Side-chain substitutions in a minibinder against a mycobacterial MarR family regulator

The starting design was a 63-residue minibinder that laid two helices against a MarR family winged helix-turn-helix transcriptional regulator from Mycobacteroides. All structures and binding outcomes described here were outputs of a model, and none was measured.

Target sequence: MKNSLLGMDENEERAWRGLVLLHHKLFSHLERELIRRNGLSEPDFAVLMELLDAPEERIRFSNLRDNLGWQKSRLSKQISRMVSRGLVEKLAIDSDGRGVLIALTPEGQGTILGAIPRHYQDVRQWFIDSLSSDQLESIAQSSQAILANLPAE

Starting binder sequence: SAEAEADALLAEVVRFMLGRLLRRFFAEFGDDPGAEEELRRRLRDNGKKVEKLAEIIREMFAQ

The two are predicted to dock like this:
Amino acid sequence: MKNSLLGMDENEERAWRGLVLLHHKLFSHLERELIRRNGLSEPDFAVLMELLDAPEERIRFSNLRDNLGWQKSRLSKQISRMVSRGLVEKLAIDSDGRGVLIALTPEGQGTILGAIPRHYQDVRQWFIDSLSSDQLESIAQSSQAILANLPAE
Amino acid sequence: SAEAEADALLAEVVRFMLGRLLRRFFAEFGDDPGAEEELRRRLRDNGKKVEKLAEIIREMFAQ
């Protein structure tokens, strides 16, 4: 008789182990390729994507923090590193007097646009093409259910 | 052909970017009829990004 490590039955244990291995192997592979090809870590990519999606490619620091779900100190350090690399810039908000906009630079835009096509090829090759439509739907539904139960932040 | 592969990849990336734009827009504005001009503006800006992506993707397959 086999007992699971966490009191899980066989299916629960297989599902949990599979998710842990995907985190360690699939997502690490995707980030390694993103770094190798484009010099972008996953946090770099996340910030640049938020900016690319924003009107005029700029967004208030507080809104960027909230969209990413990051603590202020984490985002502040990340932005400073990206400013020093020329990927983003800080702009003062004249009408607000208290706010900072984070804006995509021309170099930052070129970098994120250059990364997107190969990154999506990798996601297709290593994730999408491995699965049937039913499996993709199951993952989407399961992910949504789990995320709905997580506390904010 | 390389041209056909580039066009297929471009179509997929454009569909993904458009989906992100629309989801974000409707989360912000819902069905507000007063937001139509803002949607048109965002779609035009997205079109400029698509032009840059098309160039990048074609260069990927030109090698």

On the binder's first helix, L9, E12 and F16 met target Q121, R124 and Y120, respectively, while R20 and R24 formed salt bridges with target D53 and E50. On the second, R42 rested on target loop residue P55, K49 engaged target L52 and E57, and K52 hydrogen-bonded to target Q109. Binder L53, I56, I57 and M60 lined the target helix from L113 to R118. Each round altered the running best, initially this design, and was compared with it.

1. The R24Y variant was predicted to bind the target less well. Arginine had formed a salt bridge with target E50 and packed against target D53. Tyrosine kept the packing but offered E50 only a hydrogen bond, suggesting that this acidic patch preferred a charged partner. The starting design was retained.

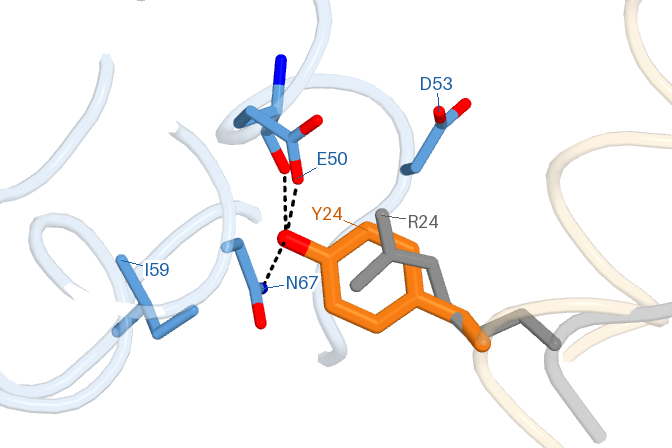
R24Y, with the old side chain in gray, the new one in orange, and target E50, D53, I59 and N67 in blue. Throughout, dashed lines are the polar contacts of just the one model drawn; the text counts only contacts that most of the models share.

2. Variant K49A+L53Y showed a large loss in predicted affinity and was dropped. Lysine had bonded to the backbone of target L52 and paired with target E57, while leucine had lain against target L113 and P117. The variant could not be placed reliably on the target, so its contacts were unknown, and the loss could not be assigned to either substitution.

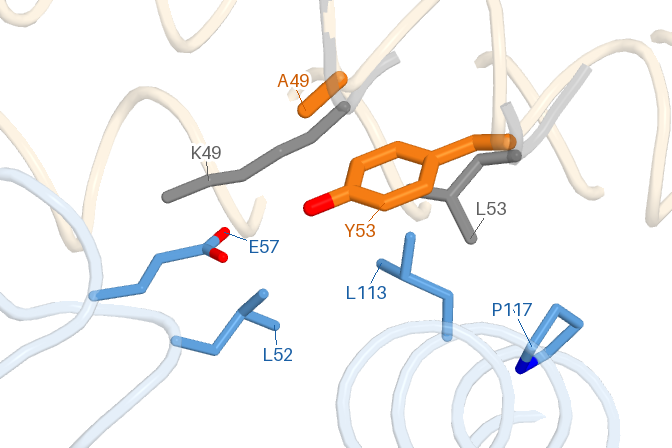
K49A+L53Y laid onto the earlier design's pose, with target L52, E57, L113 and P117.

3. For R41F, the computed effect on binding was essentially neutral. Arginine had only grazed target P55 and E56, whereas phenylalanine packed against E56. Elsewhere, binder K49 lost its salt bridge to target E57 and binder L53 lost contact with target L113, perhaps offsetting the new packing. The running best was unchanged.

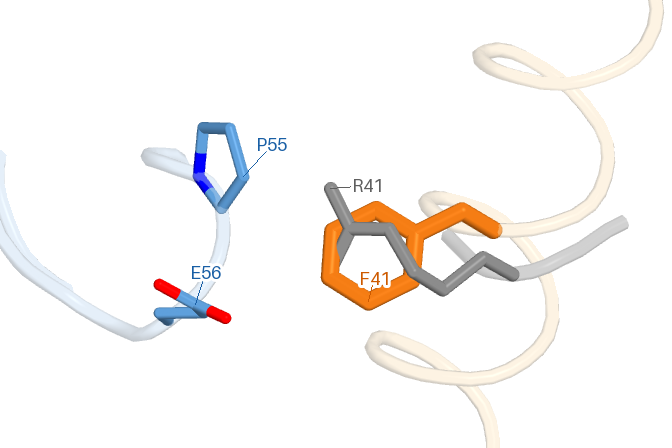
R41F beside target P55 and E56.

4. The E12D+I57E substitutions sharply reduced predicted affinity and were discarded. The shorter aspartate lost the salt bridge to target R124 and lay against target Y120 instead. Glutamate gave up isoleucine's contact with target P117, a nonpolar ring poorly suited to a charge. Binder V13 gained contact with P117, but binder M60 left both P117 and target R118. Either substitution, or both, could have been responsible.

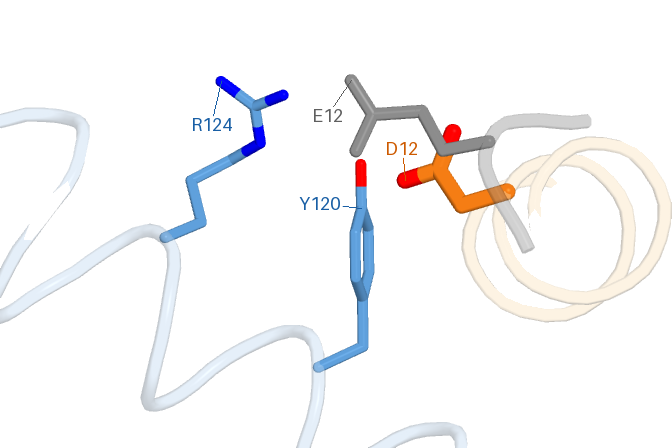
E12D with target Y120 and R124.

5. The F26Y+N46H variant was predicted to bind better and became the running best. Neither position, one on each binder helix, made steady contact with the target before or after. The contacts therefore did not explain the gain, and neither substitution could be credited alone.

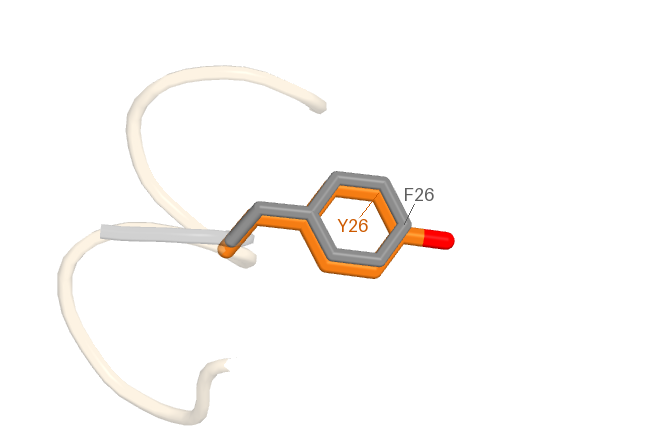
F26Y, with no target residue near enough to be drawn.

6. Variant R42K registered a loss in modelled affinity and was not kept. Lysine preserved the charge but only brushed target P55, where arginine had packed, and binder R20 lost its packing against target D53. Positive charge alone was apparently insufficient beside this loop.

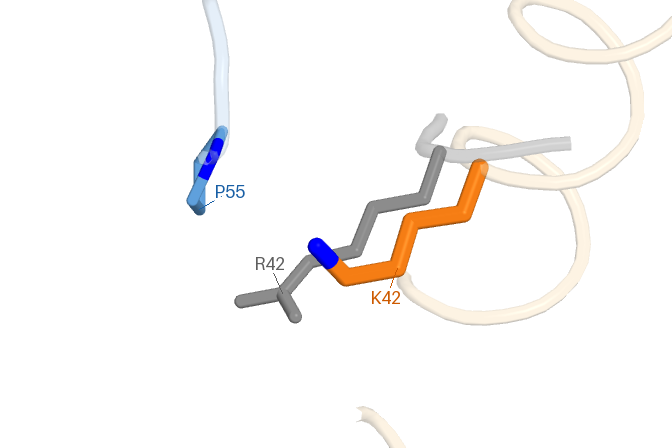
R42K next to target P55.

7. The prediction for L9F+E12A was strongly unfavorable, and the pair was set aside. Phenylalanine kept leucine's contact with target Q121 and added one with target P117. Alanine, however, lost glutamate's packing on target Y120 and its salt bridge to target R124. Removal of that charge pair was a plausible cause, although it was not separated from the added bulk at position 9.

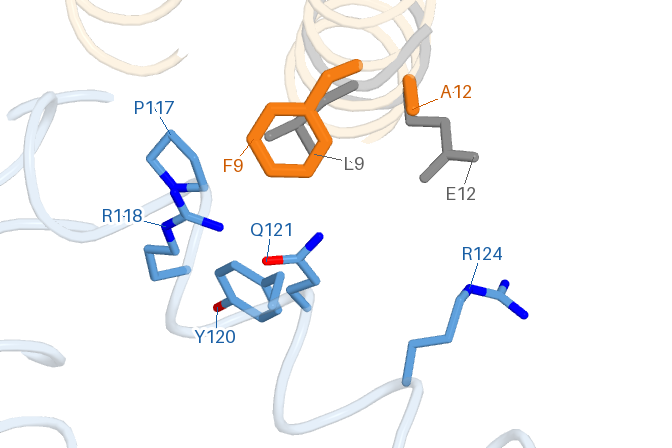
L9F+E12A with target P117, R118, Y120, Q121 and R124.

8. The K49F substitution greatly reduced predicted affinity and was rejected. The ring packed against target L52 and E57, but could make neither lysine's hydrogen bond to the L52 backbone nor its salt bridge to E57. These polar bonds probably mattered more than simply filling the space.

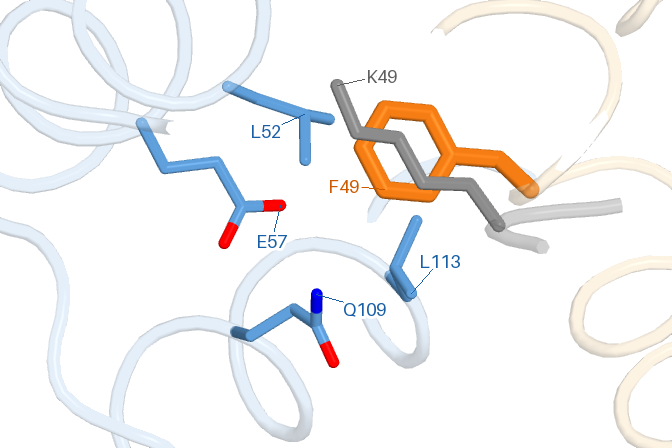
K49F with target L52, E57, Q109 and L113.

9. The I57L variant was expected to bind more weakly, so isoleucine stayed. Both isomers packed against target P117, but with leucine, binder L53 lost contact with target L113 and binder M60 with P117. The position of the side-chain branch may have influenced how the whole helix was seated.

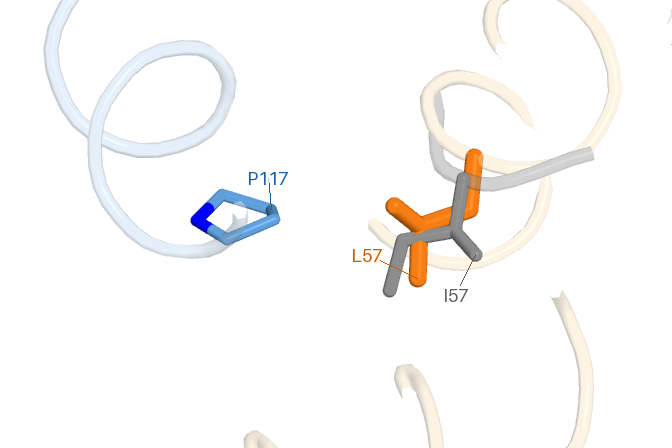
I57L against target P117.

10. Variant M60E gave a loss in computed affinity and was not adopted. Methionine had spanned target P117 and R118. Glutamate still touched R118 and gained a salt bridge to it, but left P117. Nonpolar coverage of the proline seemed to be worth more than the new charge pair.

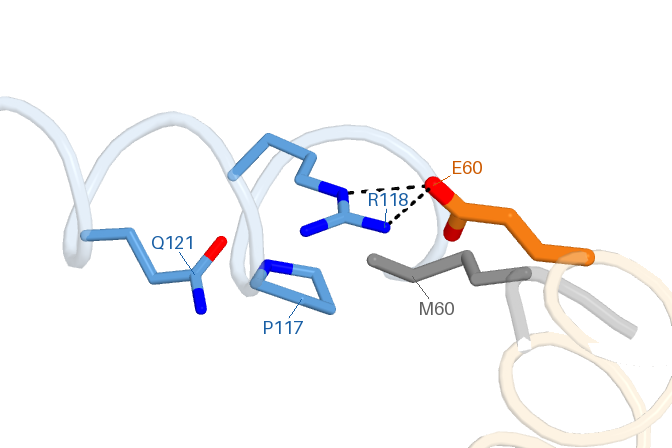
M60E with target P117, R118 and Q121.

11. R42Y was computed to be unfavorable for binding, and arginine remained. Tyrosine packed against target P55 as arginine had, and binder R24 even gained a hydrogen bond to the backbone of target E50, so the contacts did not account for the loss. Taken with R42K, the result suggested that neither charge nor packing sufficed alone.

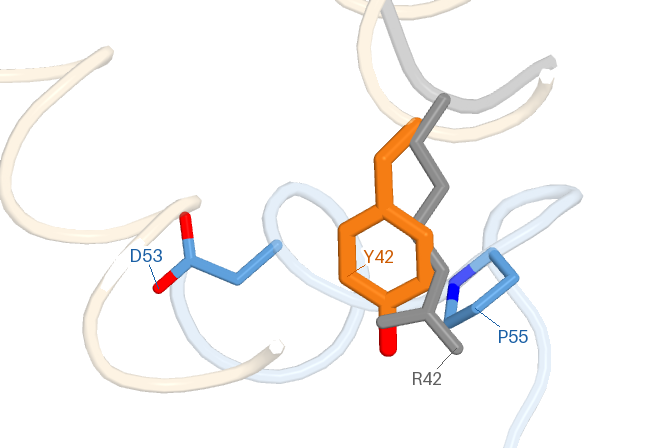
R42Y with target D53 and P55.

12. The L9E substitution markedly reduced modelled affinity and was discarded. Glutamate retained leucine's packing against target Q121 and added a hydrogen bond to it. A likely explanation was that this bond did not repay the cost of drawing a charged group out of water and into a site that suited leucine.

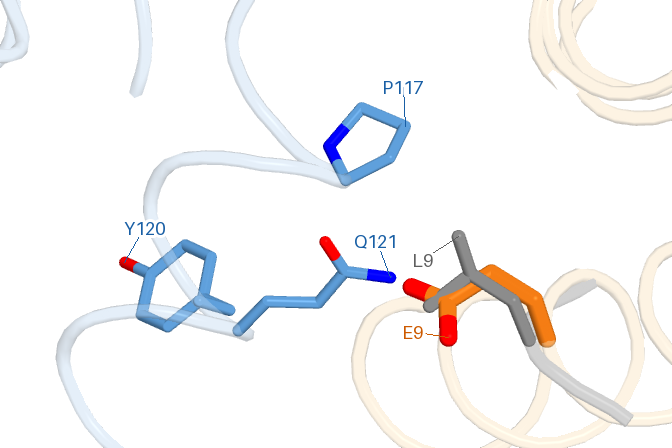
L9E with target P117, Y120 and Q121.

13. The R24M variant was predicted to bind less tightly and was dropped. Methionine still lay against target D53 but could not form the salt bridge to target E50. As with tyrosine, a neutral side chain appeared unable to replace arginine's charge.

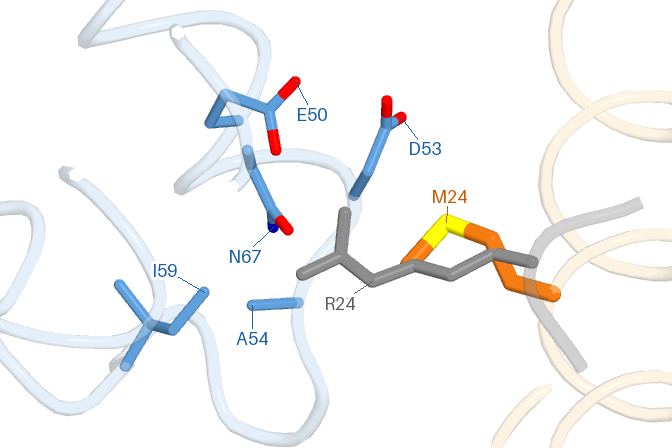
R24M with target E50, D53, A54, I59 and N67.

14. Variant K49R showed a loss in predicted affinity, and lysine was kept. Arginine preserved the packing on target L52 and the salt bridge to target E57, but lacked the hydrogen bond to the L52 backbone. The loss was smaller than with phenylalanine, consistent with both polar bonds contributing and lysine's compact amino group best satisfying them together.

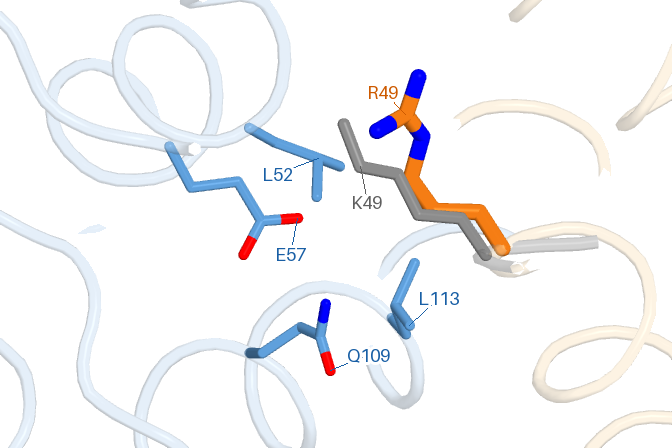
K49R with target L52, E57, Q109 and L113.

15. The modelled effect of M60S was unfavorable, leaving the running best unchanged. Serine made no lasting contact with the target, whereas methionine had reached target P117 and R118. Like M60E, this pointed to a need for a long nonpolar side chain.

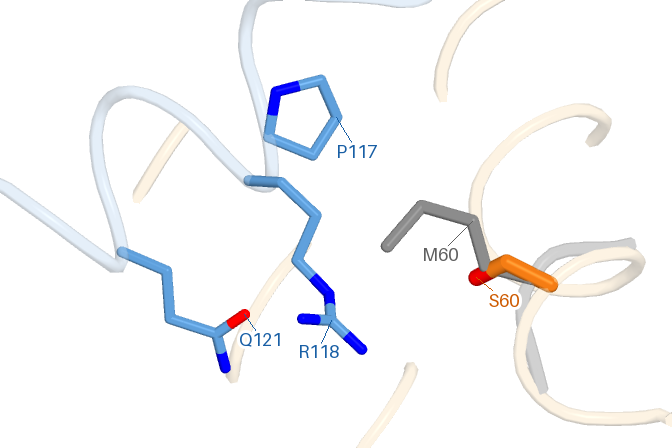
M60S with target P117, R118 and Q121.

16. The L53A substitution severely reduced predicted affinity and was rejected. Alanine touched target L113, as leucine had, but the binder shifted. Binder F16 gained packing on target M49 and I116, and binder D45 on target P55. Meanwhile, binder L9, R20 and R42 lost their packing on target Q121, D53 and P55, respectively. Leucine's bulk probably helped to set the position of both helices.

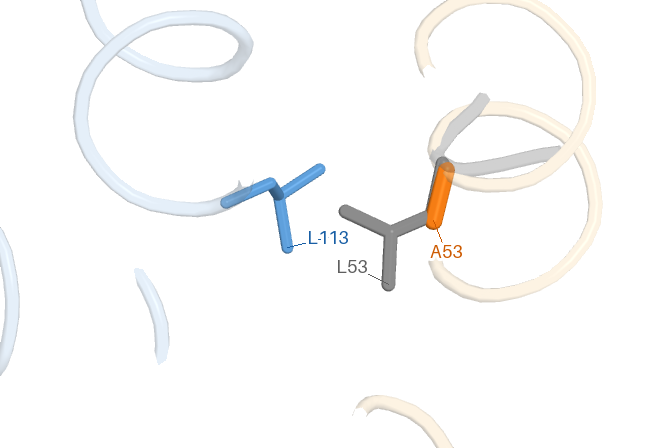
L53A beside target L113, with the old binder laid onto the new pose.

17. The R42N variant was expected to bind less well and was not retained. The short, neutral asparagine lost arginine's contact with target P55 and found no steady replacement. Alongside lysine and tyrosine, it suggested that arginine's combination of reach, charge and a flat end group suited this loop.

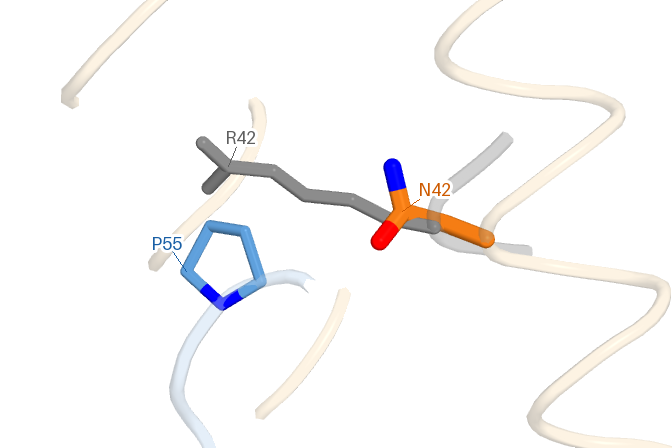
R42N near target P55.

18. Variant F16W showed a gain in predicted affinity and became the running best. In the preceding design, phenylalanine had made only marginal contact with target M49. Tryptophan packed against both M49 and target Y120, and binder L9 also gained contact with Y120. The larger ring probably filled spare room between these target helices.

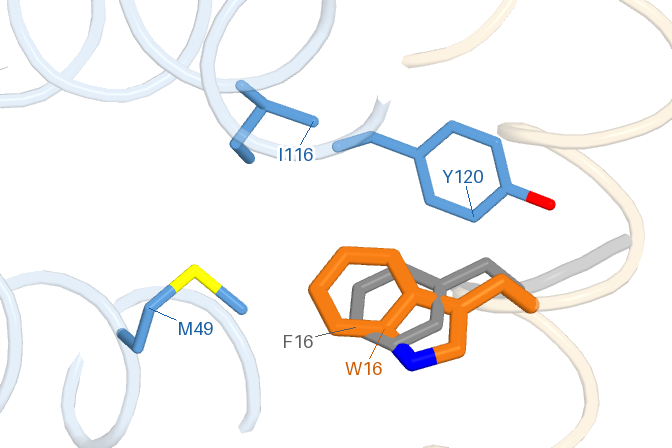
F16W with target M49, I116 and Y120.

19. R24Y+R42Y was predicted to be strongly unfavorable and was discarded. Binder Y24 kept contact with target D53 and spread onto target A54, P55 and I59, but lost the salt bridge to target E50. Binder Y42 packed on P55, as arginine had. Each substitution had lowered predicted affinity alone in an earlier design, and the broader packing evidently did not compensate for removing both arginines near this acidic surface.

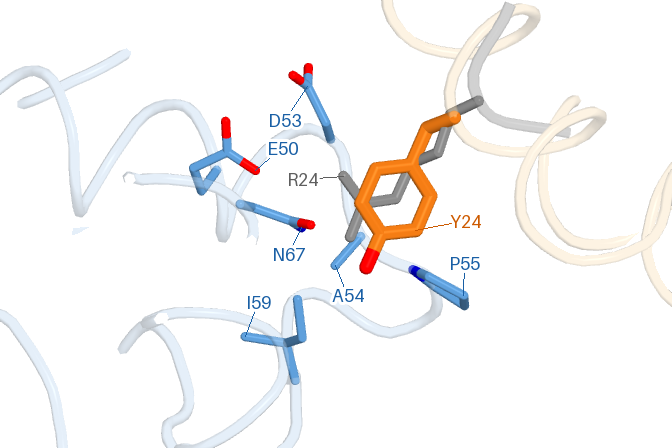
R24Y with target E50, D53, A54, P55, I59 and N67.

The best design overall came from round 18 and carried F16W+F26Y+N46H. It was predicted to bind far better than the starting design, and its interface was modelled with confidence.

Final binder sequence: SAEAEADALLAEVVRWMLGRLLRRFYAEFGDDPGAEEELRRRLRDHGKKVEKLAEIIREMFAQ

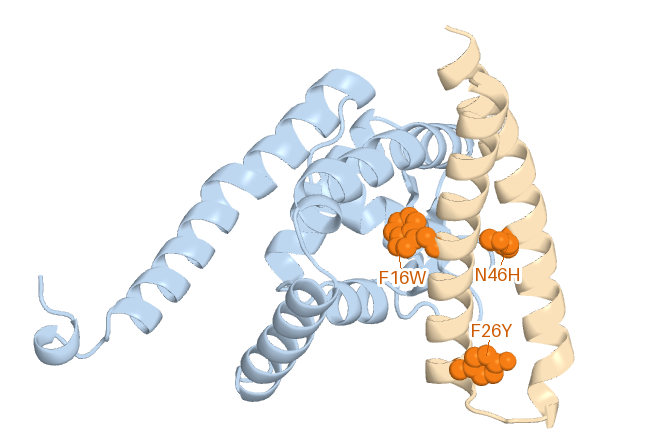
The final complex, with the target in pale blue, the binder in pale orange and the side chains that differ from the start as orange spheres.

The predictions favored a binder that combined closely fitted nonpolar side chains with specific polar bonds. The nonpolar positions preferred tryptophan at 16, between target M49 and Y120; leucine at 9, beside target Y120 and Q121; and L53, I57 and M60 along target L113, P117 and R118. The polar positions preferred arginine at 24 for target E50, arginine at 42 for target P55, and lysine at 49 for target E57 and the L52 backbone. Binder E12, paired with target R124, appeared worth keeping, although it was altered only alongside other substitutions. Binder R20, K52 and I56 held their places in the final interface but were never varied, and Y26 and H46 were favored as a pair without steady target contact.

The predictions disfavored acidic residues at the nonpolar positions, small side chains at 53 and 60, and neutral replacements at 24, 42 and 49. Even the conservative exchanges R42K, K49R and I57L lowered predicted affinity, suggesting that this target discriminated by side-chain shape as well as by charge and hydrophobicity.